# Designing a minibinder against a Nocardioides PE domain-containing protein

The surface covered by this binder is mostly helical: a greasy strip of leucine, alanine and phenylalanine, edged by acidic side chains, two tyrosines and a polar loop. It belongs to a PE domain-containing protein from Nocardioides. The binder is an 88-residue minibinder whose helices lie across that strip.

Target sequence: MSGEVRVDPPSLRRLATELDDVITLLAAAQQSISDSDTQADAFSPSGQPLAYAFLGAIEYAGNDAYEQAAQVASIQRRLNRTADQWEEAEEASTVRVIR

Starting binder sequence: SSAIEKGLEIFAKVKALMLQNGVPEDIVEFMEFNVRYVLFNSPGKSDEELEELAKEAAEEGPKVVDLKYASVDTLQIILRSIKSVLRQ

Folding the sequences together gives this model.
């Protein structure tokens, strides 16, 4: 891989690592919000609205990267599983696959 | 202030940083629409319902007409901006 391509495996792995970190931080921010105010009932007790709010947008905006990742290997499925099944996106957050 | 308002305050800081770091405005506005859509409809929702809200928001975004997809580099900047705001 001597030339620069639009999508390369190291860049996709860095993206997945950053996404996992973001999921973890979003879960923590949601918990902090719930702890700091009287609106603990504003979010579902079991849901992760901050994670879904950011990840849905990121996944859609990154669709071109997903197309190229499908040509490179299974990273596209991993990102979709982060939004849907999470277990292959590691334990970066408390996001749960509902399936 | 509600949990939703505090979540939107987090996004406002992320938005400012994404713009400062050069994320294109159409992507930032698209993300803002999605975040607002999901958060305002999030009370009482299960994870499955939240996932569906996120898909709905993405399909109905304010830039549906001509949103350019983000490059891997832009996605990285977005994620780092979120982490920077959330890292306390």
């Amino acid at each position: 891989m001597s030339g620069e391509v639009r999508v390369d495996p190291p860049s996709l792995r860095r993206l997945a690592t950053e996404l996992d970190d973001v999921i973890t931080l979003l879960a923590a921010a949601q918990q902090s919000i719930s702890d700091s105010d009287t609106q603990a009932d504003a979010f579902s007790p079991s849901g992760q609205p901050l994670a879904y709010a950011f990840l849905g947008a990121i996944e859609y905006a990154g669709n071109d990267a997903y197309e190229q990742a499908a040509q490179v290997a299974s990273i596209q499925r991993r990102l979709n599983r982060t939004a849907d099944q999470w277990e292959e996106a590691e334990e970066a957050s408390t996001v749960r696959v509902i399936r | 202030s509600s949990a939703i308002e505090k979540g939107l305050e987090i996004f406002a800081k992320v938005k400012a940083l994404m713009l400062q770091n050069g994320v294109p405005e159409d992507i930032v506005e698209f993300m803002e629409f999605n975040v607002r859509y999901v958060l305002f409809n999030s009370p009482g929702k299960s994870d499955e319902e939240l996932e569906e809200l996120a898909k709905e928001a993405a399909e109905e975004g304010p830039k549906v007409v001509d949103l350019k997809y983000a490059s891997v580099d832009t996605l990285q900047i977005i994620l780092r901006s979120i982490k920077s705001v959330l890292r306390q």

On the target, L15, L25, L26, A53, F54 and A57 supply much of the greasy area, E18 and D21 the acidic edge, Y52 and Y60 the tyrosines, and S44 to Q48 the loop. Every structure here, and every verdict on whether a change helped or hurt binding, is a computer prediction that no experiment has checked. Each design was built on the template, meaning the best design so far, and compared with it.

## 1. A58N/L67I

This design paired A58N, in binder helix 3, with L67I, in the loop before helix 4. Predicted binding was much weaker, so the template stayed as it was. In the template, A58 and L67 both packed on target Y60. The model could not place the new side chains reliably, and because leucine and isoleucine are so alike, the contacts did not explain the size of the drop.

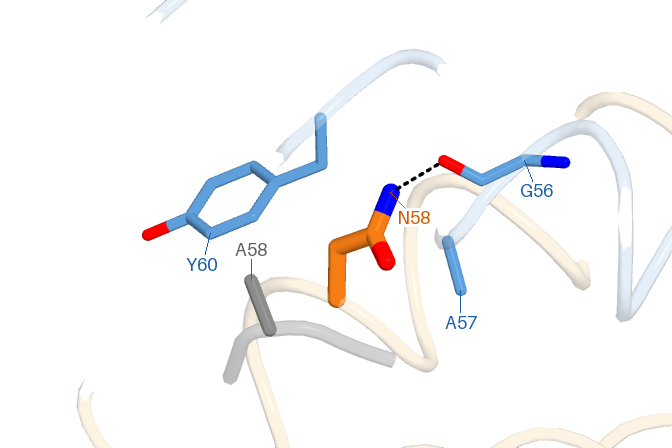
Close-up of A58N with target residues G56, A57 and Y60; the old side chain is gray, the new one orange and the target's residues blue. Each close-up shows one of several predicted models, with close polar atoms joined by dashes; the text follows the consensus of the predictions, so the two can differ.

## 2. L50M/K83V/L86F

The substitutions were L50M in helix 3, with K83V and L86F in helix 4. Together they were predicted to be severely damaging, and none was kept. Binder K83 had formed salt bridges with target E18 and D21, L50 had packed on G47, Q48, P49 and Y52, and L86 had covered L25 and L26. Valine carries no charge, so losing the salt bridges probably contributed, though the three changes cannot be separated.

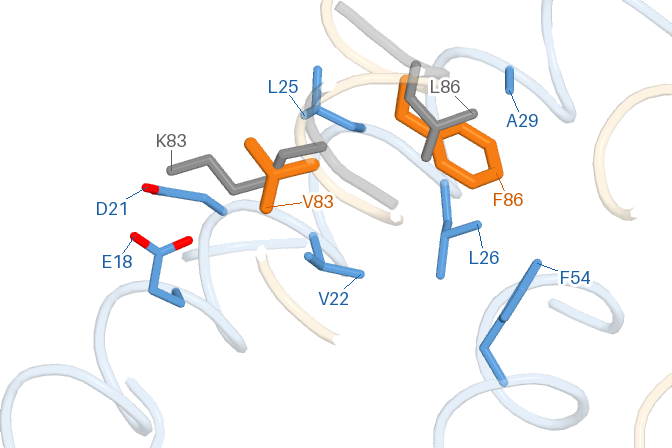
Close-up of K83V and L86F laid onto the earlier design's pose, with target residues E18, D21, V22, L25, L26, A29 and F54.

## 3. F11I/K45R

Here F11I, in helix 1, was joined by K45R, in the loop leading into helix 3. The design was much less likely to bind, by the model, and the template was unchanged. F11 had packed its ring on target F54, while K45 had bonded to S44 through its backbone, which a new side chain need not disturb. Loss of the aromatic ring opposite F54 is therefore a plausible cause, but not an isolated one.

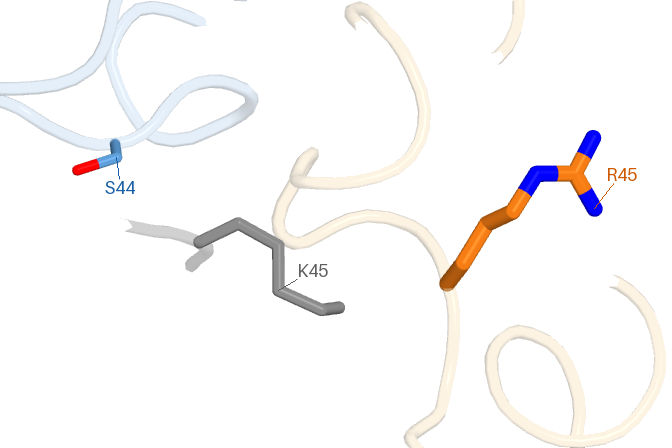
Close-up of K45R laid onto the earlier design's pose, with target residue S44.

## 4. I10R/V38S

I10R changed helix 1 and V38S changed helix 2. The pair was expected to reduce affinity greatly, and both substitutions were dropped. I10 had sat at the margin of target A29 and I33, and V38 had packed on A53. Both changes put a polar or charged group beside nonpolar residues, which likely cost favorable packing.

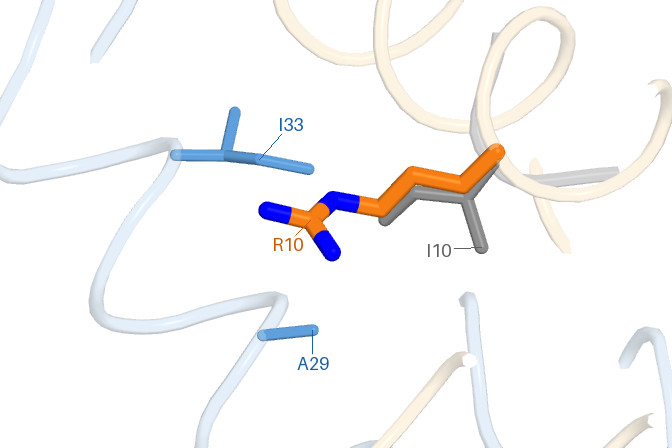
Close-up of I10R laid onto the earlier design's pose, with target residues A29 and I33.

## 5. A58N/Q76L

A58N returned, now with Q76L in helix 4. Predicted binding was stronger, and both substitutions were carried into the template. N58 still packed on target Y60. Q76 had touched only L15, whereas L76 reached R14, L15 and E18; a greasy side chain probably suits L15 better than an amide. There were costs: F30 lost A61, Y69 lost Y60, D47 lost its hydrogen bond to the backbone of Q48, and binder R80 came near the like-charged R14. The earlier failure of A58N beside L67I shows that its effect depends on its company, or that L67I was the problem there.

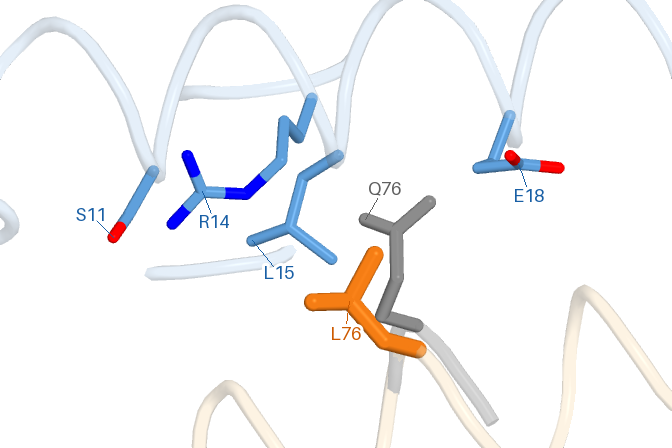
Close-up of Q76L with target residues S11, R14, L15 and E18.

## 6. N34E/E51N/K68N

From the updated template came N34E in helix 2, E51N in helix 3 and K68N in the loop before helix 4. The combination was predicted to be strongly harmful and went no further. N34 had packed on target A57 and E51 on Y52, while K68 had only skirted Y60 to N63. A negative charge against small, nonpolar A57 may have been unwelcome, but the other two changes could also have contributed.

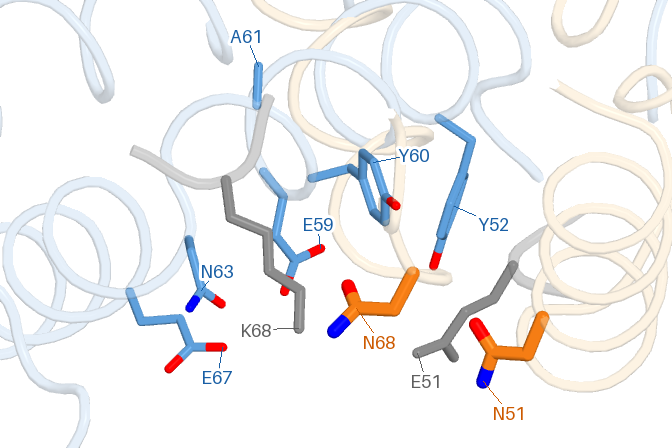
Close-up of E51N and K68N laid onto the earlier design's pose, with target residues Y52, E59, Y60, A61, N63 and E67.

## 7. D26N/D73E

D26N, in helix 2, and D73E, in helix 4, both lay away from the target. Even so, predicted binding was far weaker, and the template held. Neither position had a lasting contact before or after, and neighboring V72 even gained packing on target S11. The contacts do not explain this result.

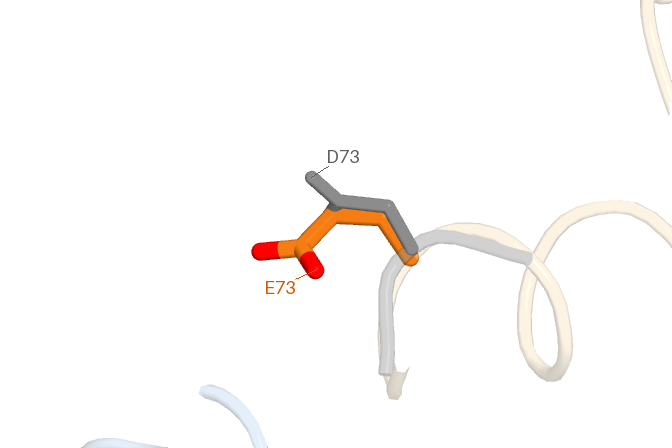
Close-up of D73E, where no target residue is close enough to be drawn.

## 8. D47S/L86Y

D47S sat at the start of helix 3 and L86Y near the end of helix 4. The model judged this design much less likely to bind, so neither change was retained. D47 had packed on target Y52, and L86 on L25 and L26. Tyrosine brings a polar hydroxyl to a leucine-lined patch, a possible reason for the loss, although D47S also removed a charge.

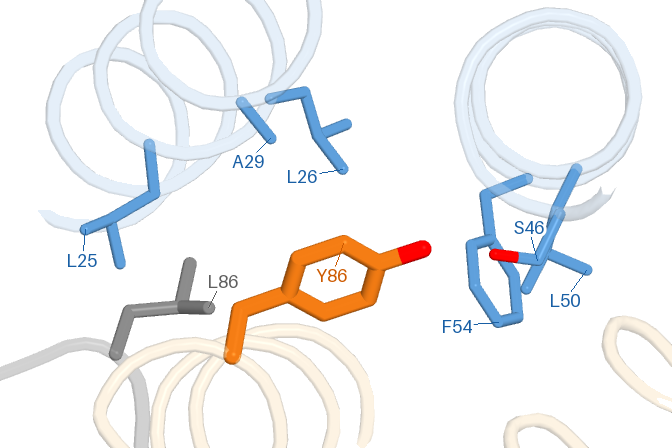
Close-up of L86Y with target residues L25, L26, A29, S46, L50 and F54.

## 9. V38W/G44A/L75A

Three substitutions were combined: V38W in helix 2, G44A in the following loop and L75A in helix 4. They were predicted to be highly damaging as a set, leaving the template in place. V38 had packed on target A53 and L75 on L15 and G62; G44 had come only loosely near S44. Alanine is much smaller than leucine, so L75A probably gave up greasy contact, while V38W changed size in the opposite direction.

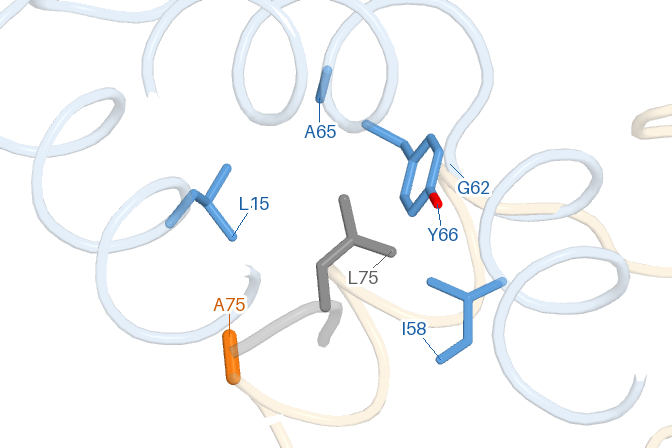
Close-up of L75A laid onto the earlier design's pose, with target residues L15, I58, G62, A65 and Y66.

## 10. A3M/L75V/L86Q

A3M altered helix 1, while L75V and L86Q altered helix 4. Affinity was expected to fall sharply, and all three were discarded. A3 had packed on target F43, L75 on L15 and G62, and L86 on L25 and L26. Setting a polar amide against two leucines is a likely weakness of L86Q, though its share of the loss is unknown.

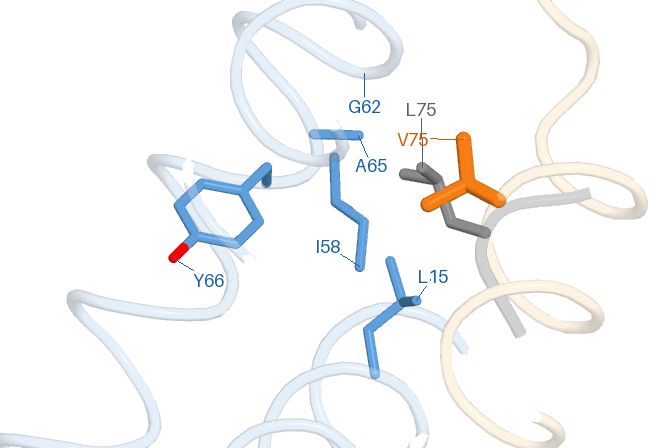
Close-up of L75V laid onto the earlier design's pose, with target residues L15, I58, G62, A65 and Y66.

## 11. F30W/R87Y

F30W, in helix 2, was tried with R87Y, near the end of helix 4. By the model's reckoning the pair was very harmful, and the template did not move. F30 had packed on target A57 and Y60, and R87 on L25. Tryptophan stays aromatic but is larger, so it may not have fitted; R87Y remains an equally open suspect.

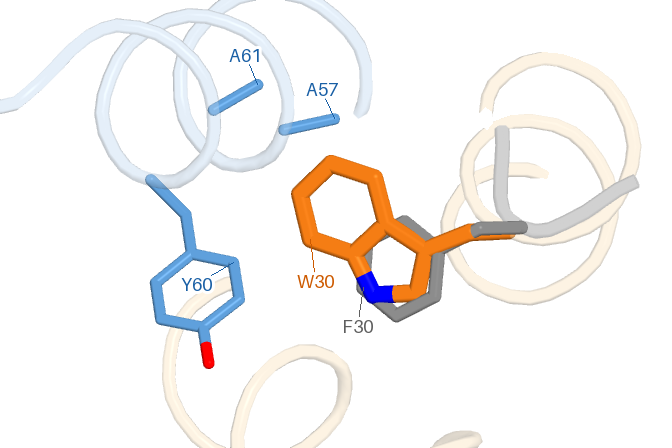
Close-up of F30W with target residues A57, Y60 and A61.

## 12. P43I/A54E/L75V

This design held P43I, in the loop after helix 2, A54E in helix 3 and a second use of L75V. Predicted binding was much weaker, and nothing was carried forward. P43 had lain near target D41 and A42, A54 near Y52 and G56, and L75 against L15 and G62. A54E swapped a small, neutral side chain for a longer, charged one, which may have been hard to accommodate.

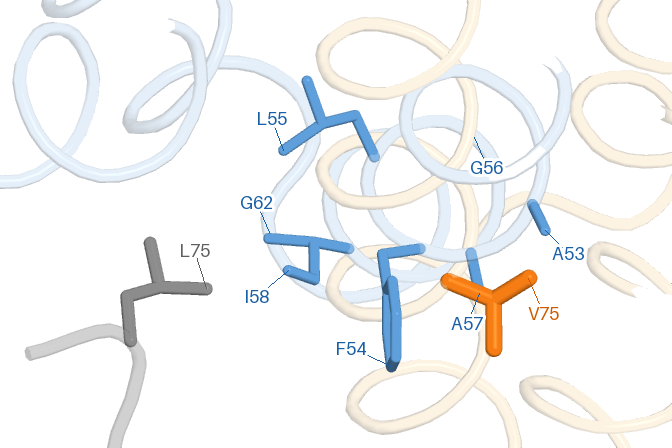
Close-up of L75V laid onto the earlier design's pose, with target residues A53, F54, L55, G56, A57, I58 and G62.

## 13. V35E/L76W/L86Q

V35E in helix 2 accompanied L76W and L86Q in helix 4. The trio was predicted to be severely harmful, so L76 and its neighbors stayed. V35 had packed on target A53 and F54, L76 on R14, L15 and E18, and L86 on L25 and L26. Placing a negative charge against A53 and F54 is a probable fault, but not the only candidate.

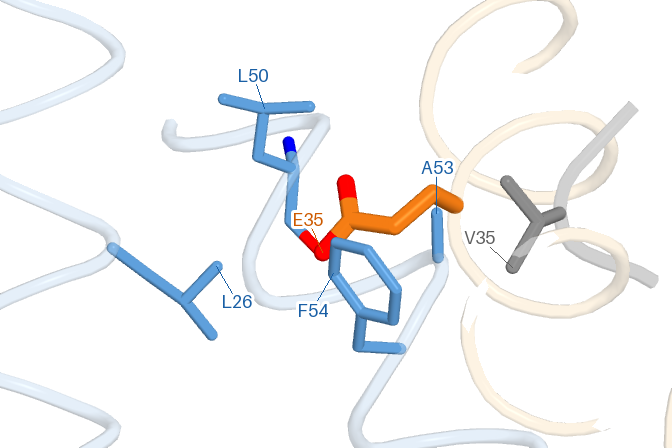
Close-up of V35E laid onto the earlier design's pose, with target residues L26, L50, A53 and F54.

## 14. K6E/L79M

K6E lay in helix 1 and L79M in helix 4. The design was far less likely to bind, by the model, and the template was kept. K6 had packed on target I33 and hydrogen-bonded to S36; L79 had packed on E18, L19 and V22. K6E reversed a charge while L79M stayed greasy, so K6E looks the more drastic change, though that does not prove it was the cause.

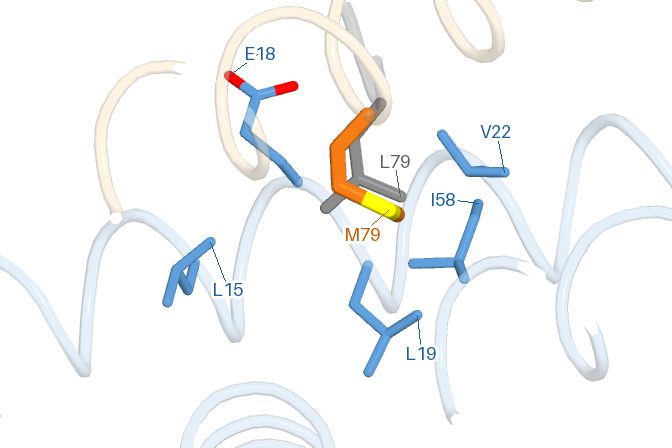
Close-up of L79M laid onto the earlier design's pose, with target residues L15, E18, L19, V22 and I58.

## 15. K45S/D47E/A54S

K45S, D47E and A54S clustered around the start of helix 3. Together they were expected to reduce affinity greatly, and the template was left alone. K45 had bonded to target S44 through its backbone, D47 had packed on Y52, and A54 had stood near Y52 and G56. D47E kept the charge and the other changes were modest in size, so the contacts offer no clear reason for so large a loss.

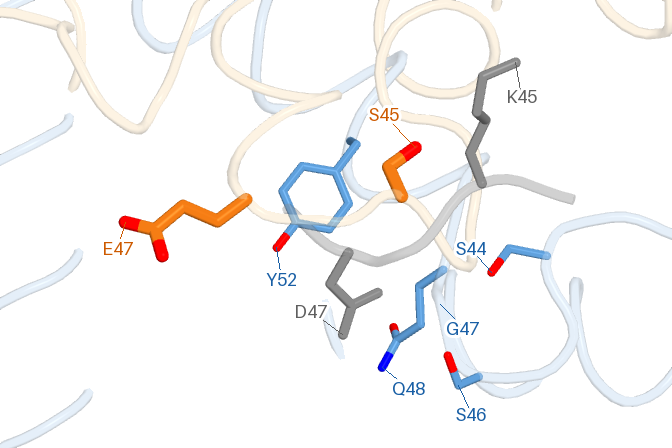
Close-up of K45S and D47E laid onto the earlier design's pose, with target residues S44, S46, G47, Q48 and Y52.

## 16. D47E/K68A/L76E

D47E appeared again, with K68A in the loop before helix 4 and L76E within that helix. The set was predicted to be strongly damaging, and L76 remained in the template. L76 had packed on target R14, L15 and E18. Glutamate there would set a charge against greasy L15 and near the like-charged E18, a reasonable explanation, though D47 and K68 had changed too.

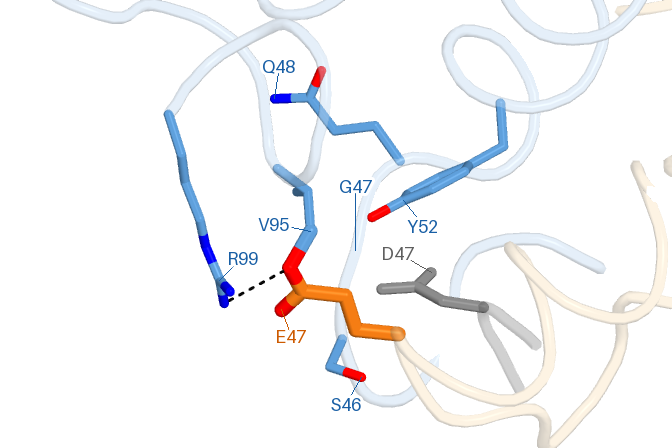
Close-up of D47E with target residues S46, G47, Q48, Y52, V95 and R99.

## 17. F30L/R87M

F30L in helix 2 was paired with R87M in helix 4. Predicted binding dropped heavily, and neither substitution survived. F30 had packed on target A57 and Y60, R87 on L25. Leucine is greasy but lacks the ring that faced Y60, which may matter; as with F30W, however, position 87 changed at the same time.

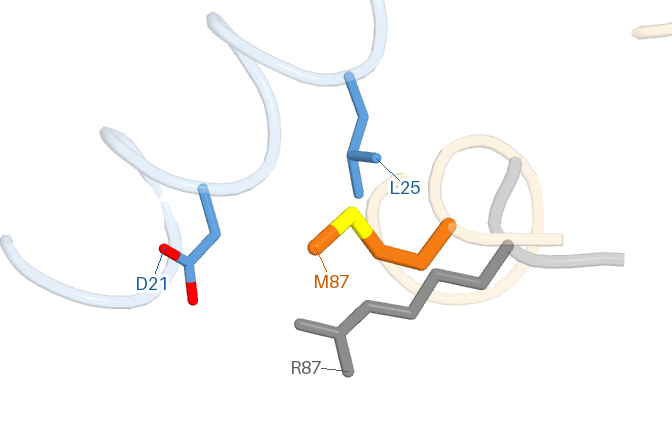
Close-up of R87M laid onto the earlier design's pose, with target residues D21 and L25.

## 18. V14I/P62S/Y69K

The substitutions were V14I in helix 1, P62S in helix 3 and Y69K in the loop before helix 4. Together they were predicted to be advantageous, and all three joined the template. I14 kept V14's packing on target F54. S62 now packed on Y60, where P62 had made no lasting contact. Y69 had only grazed A61, but K69 packed on V5 and its side chain hydrogen-bonded to the backbone of G3. D47 also regained G47 and its bond to the backbone of Q48, while L39 lost P49 and I82 lost F54. The new polar contacts probably outweighed those losses, but no single substitution can claim the gain.

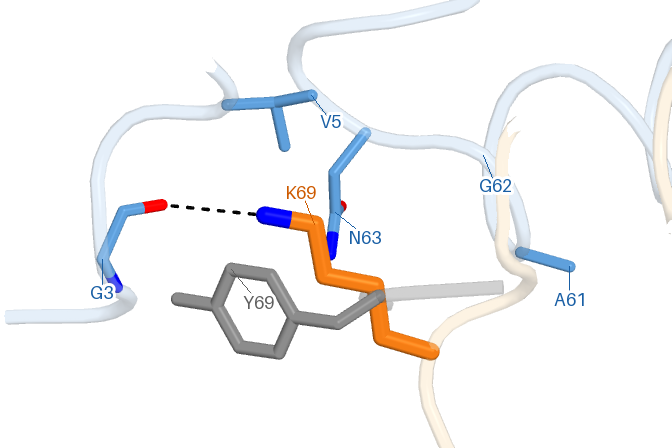
Close-up of Y69K with target residues G3, V5, A61, G62 and N63.

## The best design

The overall best was this last design, which carries V14I, A58N, P62S, Y69K and Q76L. Its predicted binding was far stronger than the starting design's.

Final binder sequence: SSAIEKGLEIFAKIKALMLQNGVPEDIVEFMEFNVRYVLFNSPGKSDEELEELAKEANEEGSKVVDLKKASVDTLLIILRSIKSVLRQ

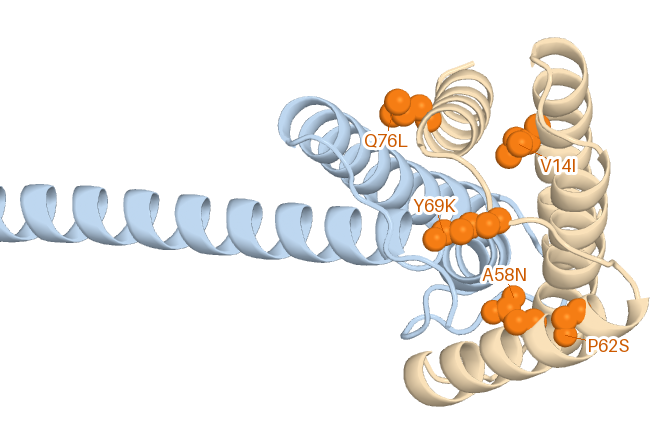
The whole final complex, with the target pale blue, the binder pale orange and the side chains that differ from the start shown as orange spheres.

## What this target wants from a binder

The predictions favor a greasy core with charge kept to its edges. In binder helices 1 and 2, F11, I14 and V35 face target F54, V38 faces A53, and F30 faces A57 and Y60. Nonpolar side chains suit these places, and at position 30 both a larger ring and a leucine came with heavy losses. In helix 4, L75, L76, L79 and L86 cover the leucine-rich side. No replacement tried at 75 or 86 held up, and at 76 leucine came with a gain while tryptophan and glutamate came with losses. Every one of those results involved companion changes, so they are guidance, not proof.

Charge belongs where the target can answer it: K83 beside E18 and D21, and D47 at the Q48 backbone. Serine and glutamate at 47 both appeared only in failing sets. Around Y60, polar N58 and S62 are compatible with good predicted binding, and K69 adds a polar link to G3.

The changes to avoid first are charged or polar groups facing A53, F54, L15, L25 or L26. Distance from the target is no guarantee of safety either, since D26N/D73E was predicted to be very harmful without touching it.